Biochemist: What is the target?

Structural biologist: A bacterial JAB domain-containing protein, possibly just one domain of it. The site combines a largely nonpolar helical surface with loops bearing acidic residues.

Biochemist: The target sequence is: MKDLFDYYEGEQERCGLIIDGAIFETPNVHPDPKEGFEIDAADVVRYIDQIEGIWHTHPGASSVLSGADKAYMEMWPDVSHFIVGLEGITEYKVENGVVLDANHIPR

The starting nanobody is: QVQLVESGGGLVQPGGSLRLSCAASGSTFNILLMGWYRQAPGEQRESVASMTDDGDARYADSVKGRFTISRDNAKNTVALQMNSLKPEDTAVYYCHALQKVGRFTPEYWGQGTQVTVSS

The predicted pose of the binder on its target:
């Protein structure tokens, strides 16, 4: 997952999926993409059986999850979640409804 | 906020047929996808068939031509007509739904219904 660092560019959050071990970027369709991310529901439907992870970037900020990120992850308990920040990439997982730090990749 | 209840499972001989049904209740707006997964003992859960709210159907290769998915959006139901059943189709079948709630796409699962194909 170190290749997620390549997507840490610009002023807007970038986002996407992990499909078959590969990074797949999706358009950020959030109404305010500097402040949040939204994966197009059509892409979720298209790849639903292949999604292994969901990722997004925090431009100018750390890989620590926000309250909004936590709520999003709770709705997706069966996948890995990756946040790309200034200091590195943090992987989060959901276990028994609780979002946990699972791994960290320093820059 | 969405509950899924399956019915129609049972014991059937090879070559026979079963029809599974699943009803969604609760806050059932914007159900983007409904479908069926199955899991045999010691196996990973696998997708069997699904249908989008505009009627696009997908099938696992192992069931194409034998299974037919249908969906009634007004009643929020999905059904799986299973024909030419084989022992390999023996599994617990789970109803699945994907909903759009704002920017979130939560998934829901039924409790499962057993299908056993045996002579």
């Amino acid at each position: 997952m170190k290749d997620l660092f390549d997507y840490y560019e610009g002023e807007q959050e970038r986002c996407g999926l992990i499909i078959d071990g590969a990074i797949f970027e999706t358009p950020n369709v959030h109404p305010d993409p500097k402040e949040g991310f939204e994966i197009d529901a059509a892409d979720v439907v298209r790849y639903i059986d292949q999604i292994e992870g969901i990722w997004h970037t925090h431009p100018g900020a750390s890989s620590v999850l926000s309250g909004a990120d936590k709520a999003y992850m709770e709705m997706w308990p069966d996948v890995s979640h990756f946040i790309v920040g200034l200091e590195g990439i943090t992987e989060y997982k959901v276990e028994n409804g609780v979002v946990l730090d699972a791994n960290h990749i320093p820059r | 906020q969405v509950q899924l209840v399956e019915s129609g499972g049972g014991l059937v001989q090879p070559g026979g047929s079963l029809r599974l049904s699943c009803a969604a209740s609760g806050s059932t707006f914007n159900i983007l996808l409904m479908g069926w997964y199955r899991q045999a003992p010691g196996e990973q859960r696998e997708s069997v068939a699904s249908m989008t709210d505009d009627g696009d159907a997908r099938y696992a290769d192992s069931v194409k031509g034998r299974f037919t998915i249908s969906r009634d959006n007004a009643k929020n139901t999905v059904a799986l007509q299973m024909n030419s059943l084989k022992p390999e189709d023996t599994a617990v079948y789970y109803c699945h739904a994907l909903q759009k709630v704002g920017r979130f796409t939560p998934e829901y699962w039924g409790q499962g219904t057993q299908v056993t194909v045996s002579s």

How should I read the results?

Structural biologist: All structures and outcomes here are computed, not measured. Numbering is sequential along each chain, without an antibody scheme. Initially, the binder's CDR3 lies against target E38, A41, V44, V45, Y72 and M75, while its framework Y37 and S47 hydrogen-bond to target D49. Each round is compared with the best so far, the working design.

Biochemist: What does L32V, in CDR1, do?

Structural biologist: It is predicted to bind more weakly. L32 rests on target V45, and the shorter valine may not reach as well, though the variant has no reliable pose to check.

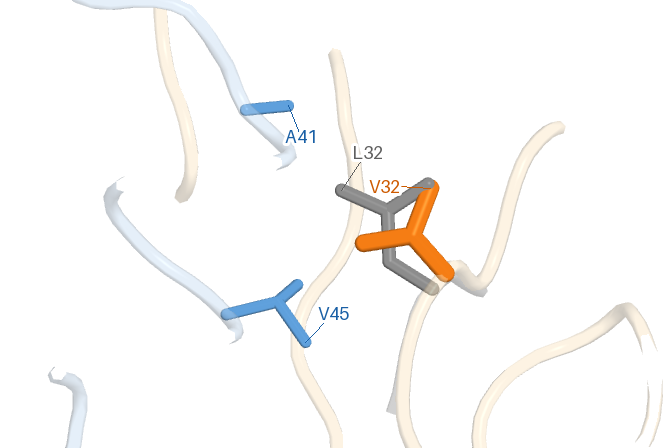
L32V beside target A41 and V45, with the old side chain gray, the new orange and target residues blue. Only one of the repeated predictions is pictured each time, with dashes for its possible hydrogen bonds; the discussion ignores those that don't recur across predictions.

Biochemist: And L33V+R103S, in CDR1 and CDR3?

Structural biologist: Far inferior by the score. L33 only grazes target V45 and I48, whereas R103 lies against target H30 and E38. Both side chains shrink, but the pose becomes uncertain and neither substitution can be singled out.

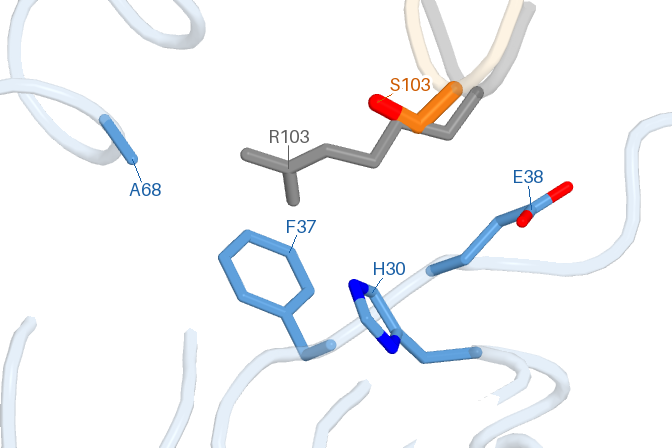
R103S laid onto the earlier pose, near target H30 and E38.

Biochemist: What about G102R in CDR3?

Structural biologist: Predicted binding is much weaker. G102 skims target E38, so a positive charge might seem suitable, yet no dependable pose emerges. Perhaps the loop needs glycine's backbone freedom.

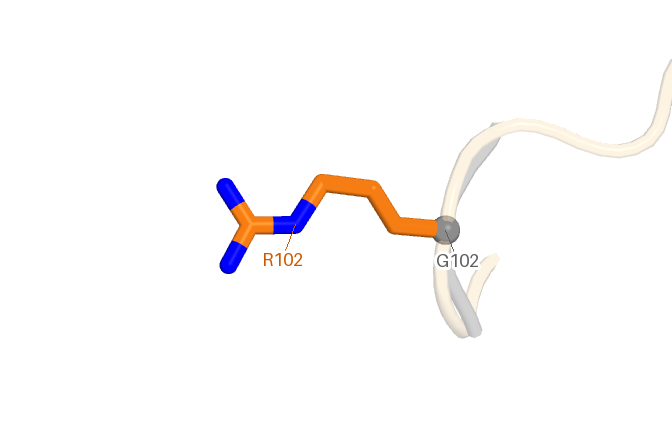
G102R laid onto the earlier pose, with no target residue close enough to draw.

Biochemist: How does R58E+E107Q, in CDR2 and CDR3, fare?

Structural biologist: It is predicted to bind more tightly and becomes the working design. E107 sat near the like charge of target D78; neutral Q107 packs on target W76. E58 gives up arginine's hydrogen bonding to the target backbone at V45 and R46. Meanwhile, binder L33 settles on target I48, P106 on M75, and T105 makes a backbone hydrogen bond to W76. Relieved repulsion is a plausible cause, but the substitutions are not separated.

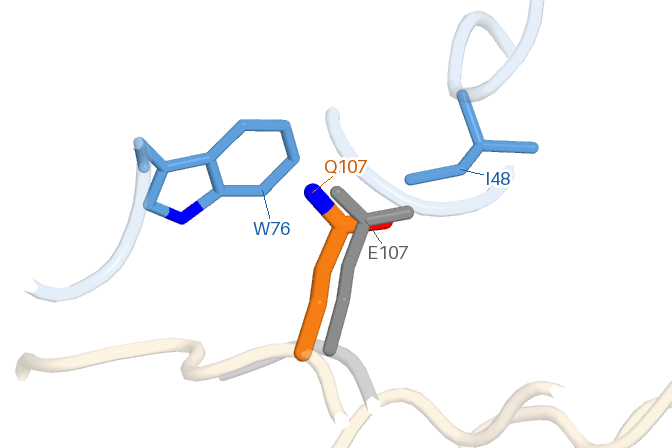
E107Q with target I48 and W76.

Biochemist: What happens with L33Q?

Structural biologist: It is inferior by the score. Leucine packed on target I48, while glutamine only brushes V45 and I48. A polar amide probably suits these hydrocarbon side chains less well.

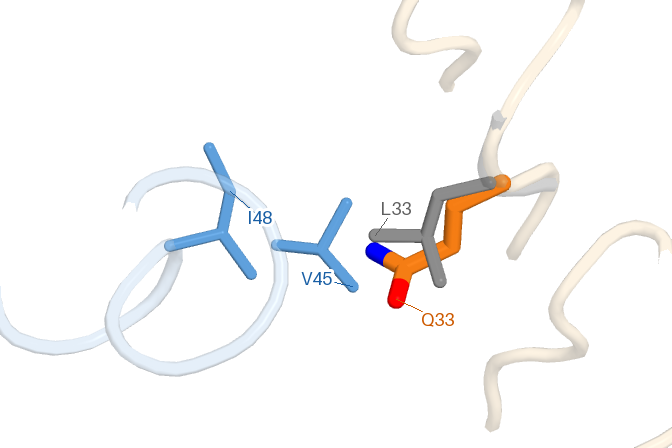
L33Q with target V45 and I48.

Biochemist: And L98I+F104L, both in CDR3?

Structural biologist: The pair is predicted to bind more weakly. L98 spanned target V44, V45 and I48; isoleucine, branching nearer the backbone, misses V44. L104 still meets target Y72 and M75, but T105's backbone bond and P106's packing disappear. Either substitution could be shifting the loop.

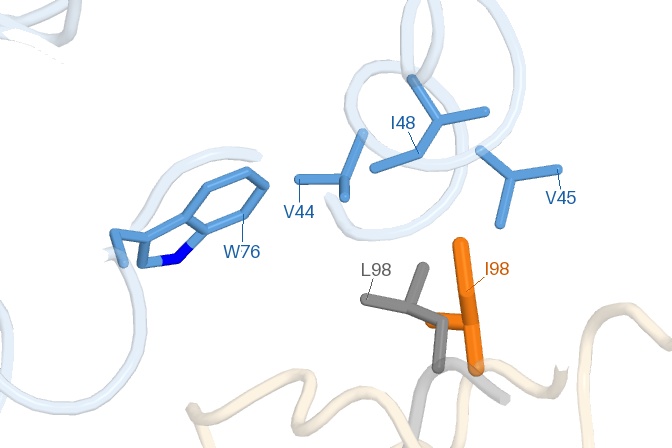
L98I with target V44, V45, I48 and W76.

Biochemist: What comes of G102K+P106D?

Structural biologist: A large drop by the score. K102 merely skims target E38, as glycine did. D106 stays on target M75, putting a charge against a nonpolar side chain, and binder L33, Y37 and L98 each lose some packing. Replacing both glycine and proline may reshape CDR3.

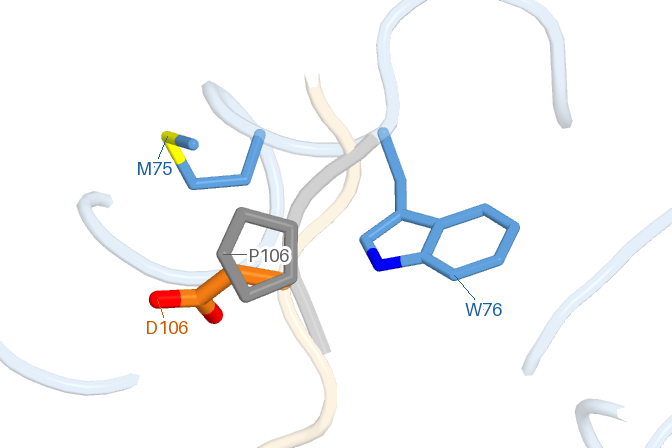
P106D with target M75 and W76.

Biochemist: How about F104V+Q107L?

Structural biologist: Weaker binding is predicted. V104 still meets target Y72 and M75, and L107 still meets W76. Binder S47 gains packing on target D49 while L33 leaves I48. These contacts don't clearly explain the result.

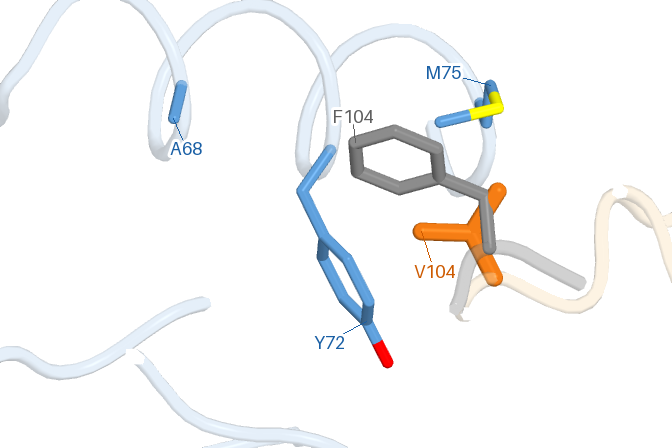
F104V with target A68, Y72 and M75.

Biochemist: And F104I?

Structural biologist: It is predicted to bind much more tightly and is carried forward. Isoleucine keeps the ring's partners, target Y72 and M75. Binder T105 now reaches target V44 and framework W109 hydrogen-bonds to D78, although L33 leaves I48. This substitution stands alone, so it earns the credit; its compact, branched shape may let the loop seat better.

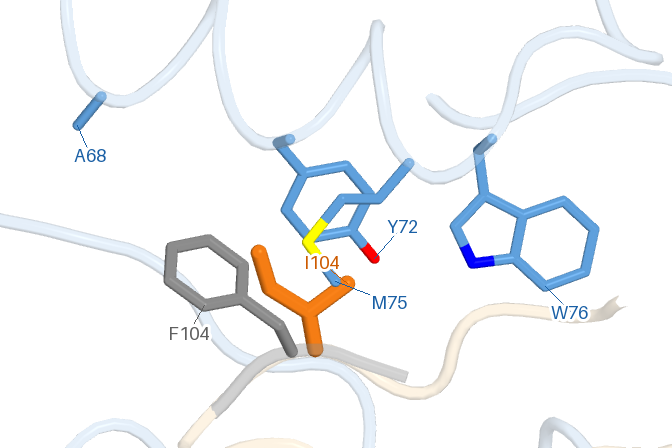
F104I with target A68, Y72, M75 and W76.

Biochemist: What does T52S+T105M, in CDR2 and CDR3, give?

Structural biologist: A design inferior by the score. S52 loses threonine's faint touch on target V45. M105 retains contact with target A41 and V44 and the backbone bond to W76, but binder L98 leaves V44 and V45, and I104 leaves Y72. The longer methionine may displace its neighbors.

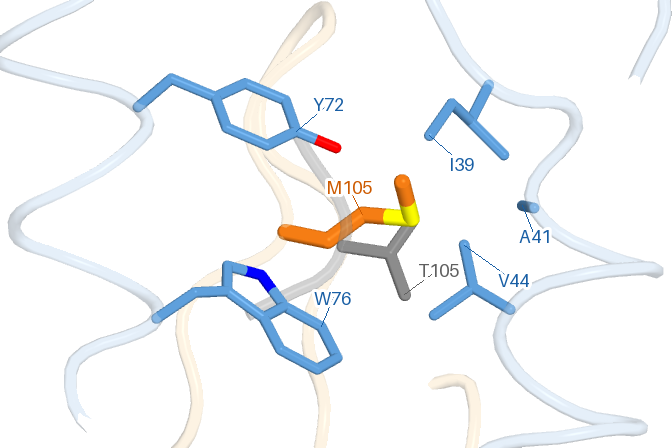
T105M with target A41, V44, Y72 and W76.

Biochemist: And R103Y+I104L?

Structural biologist: That is predicted to bind far more weakly. In the working design, R103 touches target H30 and P31 and forms a salt bridge with E38; tyrosine loses P31 and the bridge. L104 keeps target Y72 and M75, yet binder T105 comes off A41 and V44, and W109 loses D78. Charge, shape or both could matter.

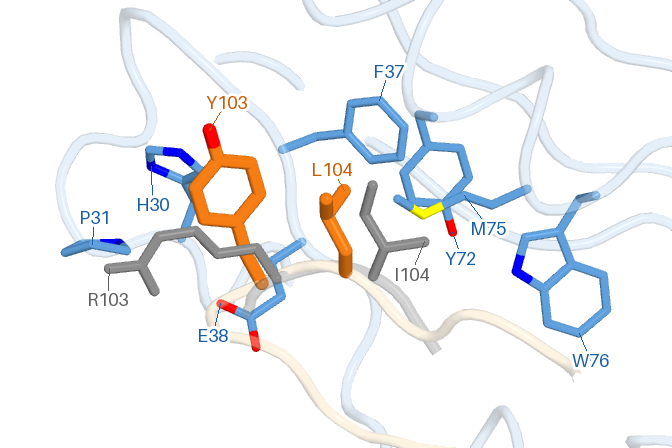
R103Y+I104L with target H30, P31, E38, Y72 and M75.

Biochemist: What is the effect of P106A?

Structural biologist: By the score, it is far inferior. Alanine still touches target M75, but binder L98 loses V44, T105 loses A41 and W109 loses D78. Such scattered losses suggest that proline's ring holds CDR3 in shape.

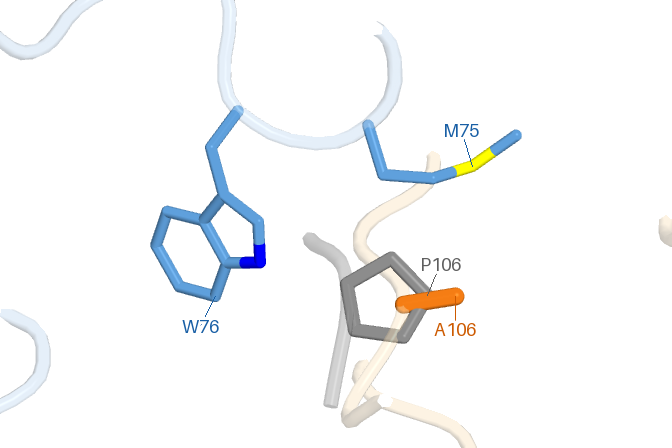
P106A with target M75 and W76.

Biochemist: How does E58K+I104M do?

Structural biologist: Much weaker binding is expected. K58 only grazes target V45 and the similarly charged R46. M104 adds target A71 to Y72 and M75, but binder T105's packing on V44 and W109's bond to D78 vanish. Both arrived with isoleucine, hinting at the importance of its shape, though K58 may contribute.

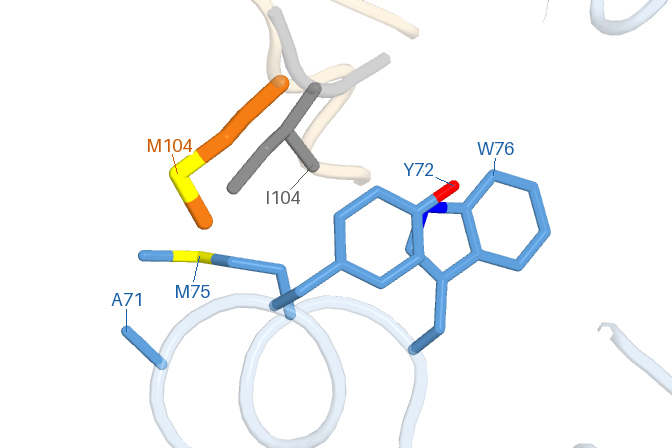
I104M with target A71, Y72, M75 and W76.

Biochemist: And R103D+Y108R, both in CDR3?

Structural biologist: About level by the score, so the working design stays. D103 gives up the salt bridge to target E38 but hydrogen-bonds to H30. R108, like tyrosine, hardly touches target M75, and binder W109 loses D78. The bridge seems replaceable, at least in this pairing.

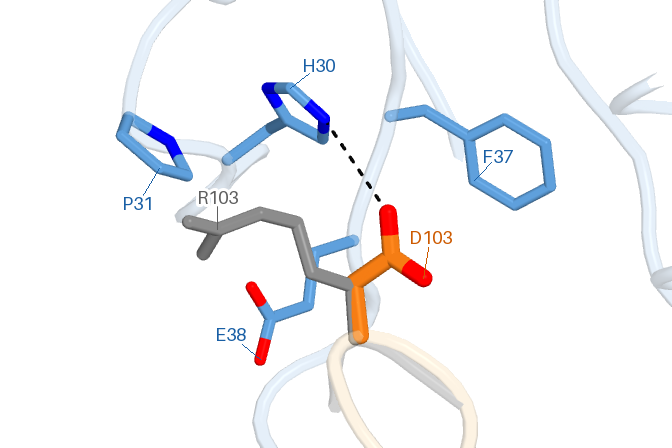
R103D with target H30, P31, F37 and E38.

Biochemist: What about T52S+Q107P?

Structural biologist: The prediction is far weaker binding. S52 again lacks a stable contact. Q107 packed on target W76 and hydrogen-bonded to D78; proline, unable to donate a hydrogen bond, meets I48 instead. Binder R103 also leaves target H30, and T105 leaves A41. Proline may distort the loop, but T52S is never tested alone.

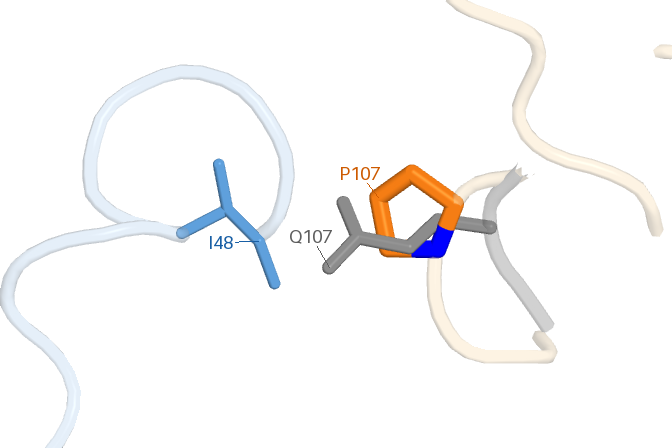
Q107P near target I48, with the old binder laid onto the new pose.

Biochemist: And L98S+R103K?

Structural biologist: It is far inferior by the score, with no trustworthy pose. Lysine keeps the charge that paired with target E38, whereas small, polar serine is unlikely to cover V44, V45 and I48 as leucine did. I suspect L98S, without proof.

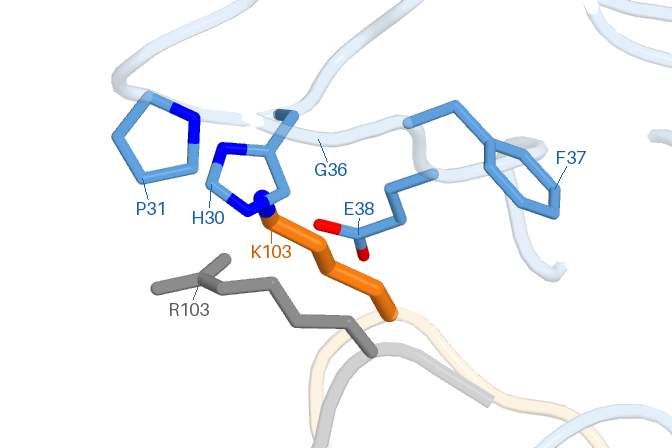
R103K laid onto the earlier pose, near target H30, P31 and E38.

Biochemist: What does I104T+T105D do?

Structural biologist: It is predicted to bind much more weakly, and its placement is uncertain. I104 lay on target Y72 and M75, and T105 on A41 and V44. Bringing a hydroxyl and a charge to these largely nonpolar surfaces probably costs more in lost hydration than it returns.

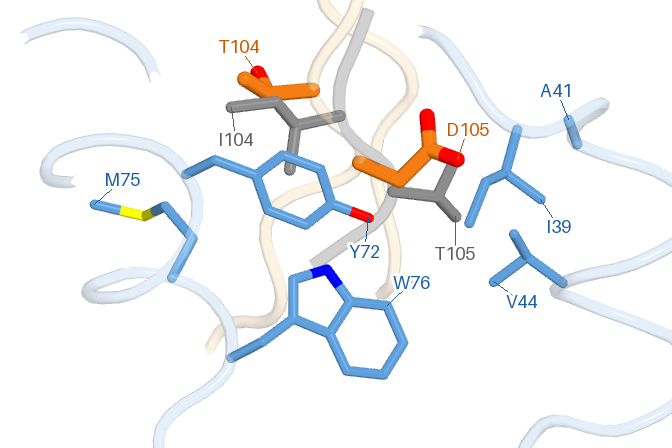
I104T+T105D with target A41, V44, Y72, M75 and W76.

Biochemist: Which design is best overall?

Structural biologist: The one carrying R58E+F104I+E107Q. It is predicted to bind far more tightly than the start, with a confidently modelled interface.

Its sequence is: QVQLVESGGGLVQPGGSLRLSCAASGSTFNILLMGWYRQAPGEQRESVASMTDDGDAEYADSVKGRFTISRDNAKNTVALQMNSLKPEDTAVYYCHALQKVGRITPQYWGQGTQVTVSS

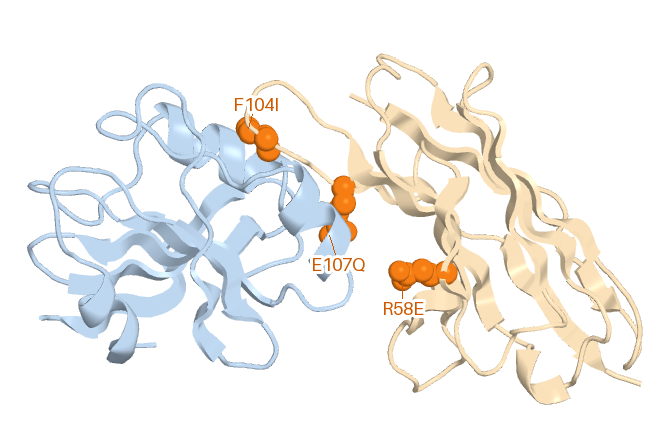
The final complex, target pale blue and binder pale orange, with side chains that differ from the start as orange spheres.

Biochemist: So what does this target want from a binder?

Structural biologist: The predictions favor a well-shaped CDR3 covering its nonpolar surface: isoleucine at binder 104 on target Y72 and M75, proline at 106 on M75, threonine at 105 on A41 and V44, and leucine at 98 across V44, V45 and I48. They also favor keeping G102, L32 and L33.

Polar groups serve the target's acids. Binder Q107 and W109 hydrogen-bond to D78, and Y37 and S47 to D49, while K100 and R103 pair with E38, though 103 shows some tolerance. The predictions argue against an acid facing D78, polar side chains on the nonpolar patches, and replacing the loop's glycine or proline.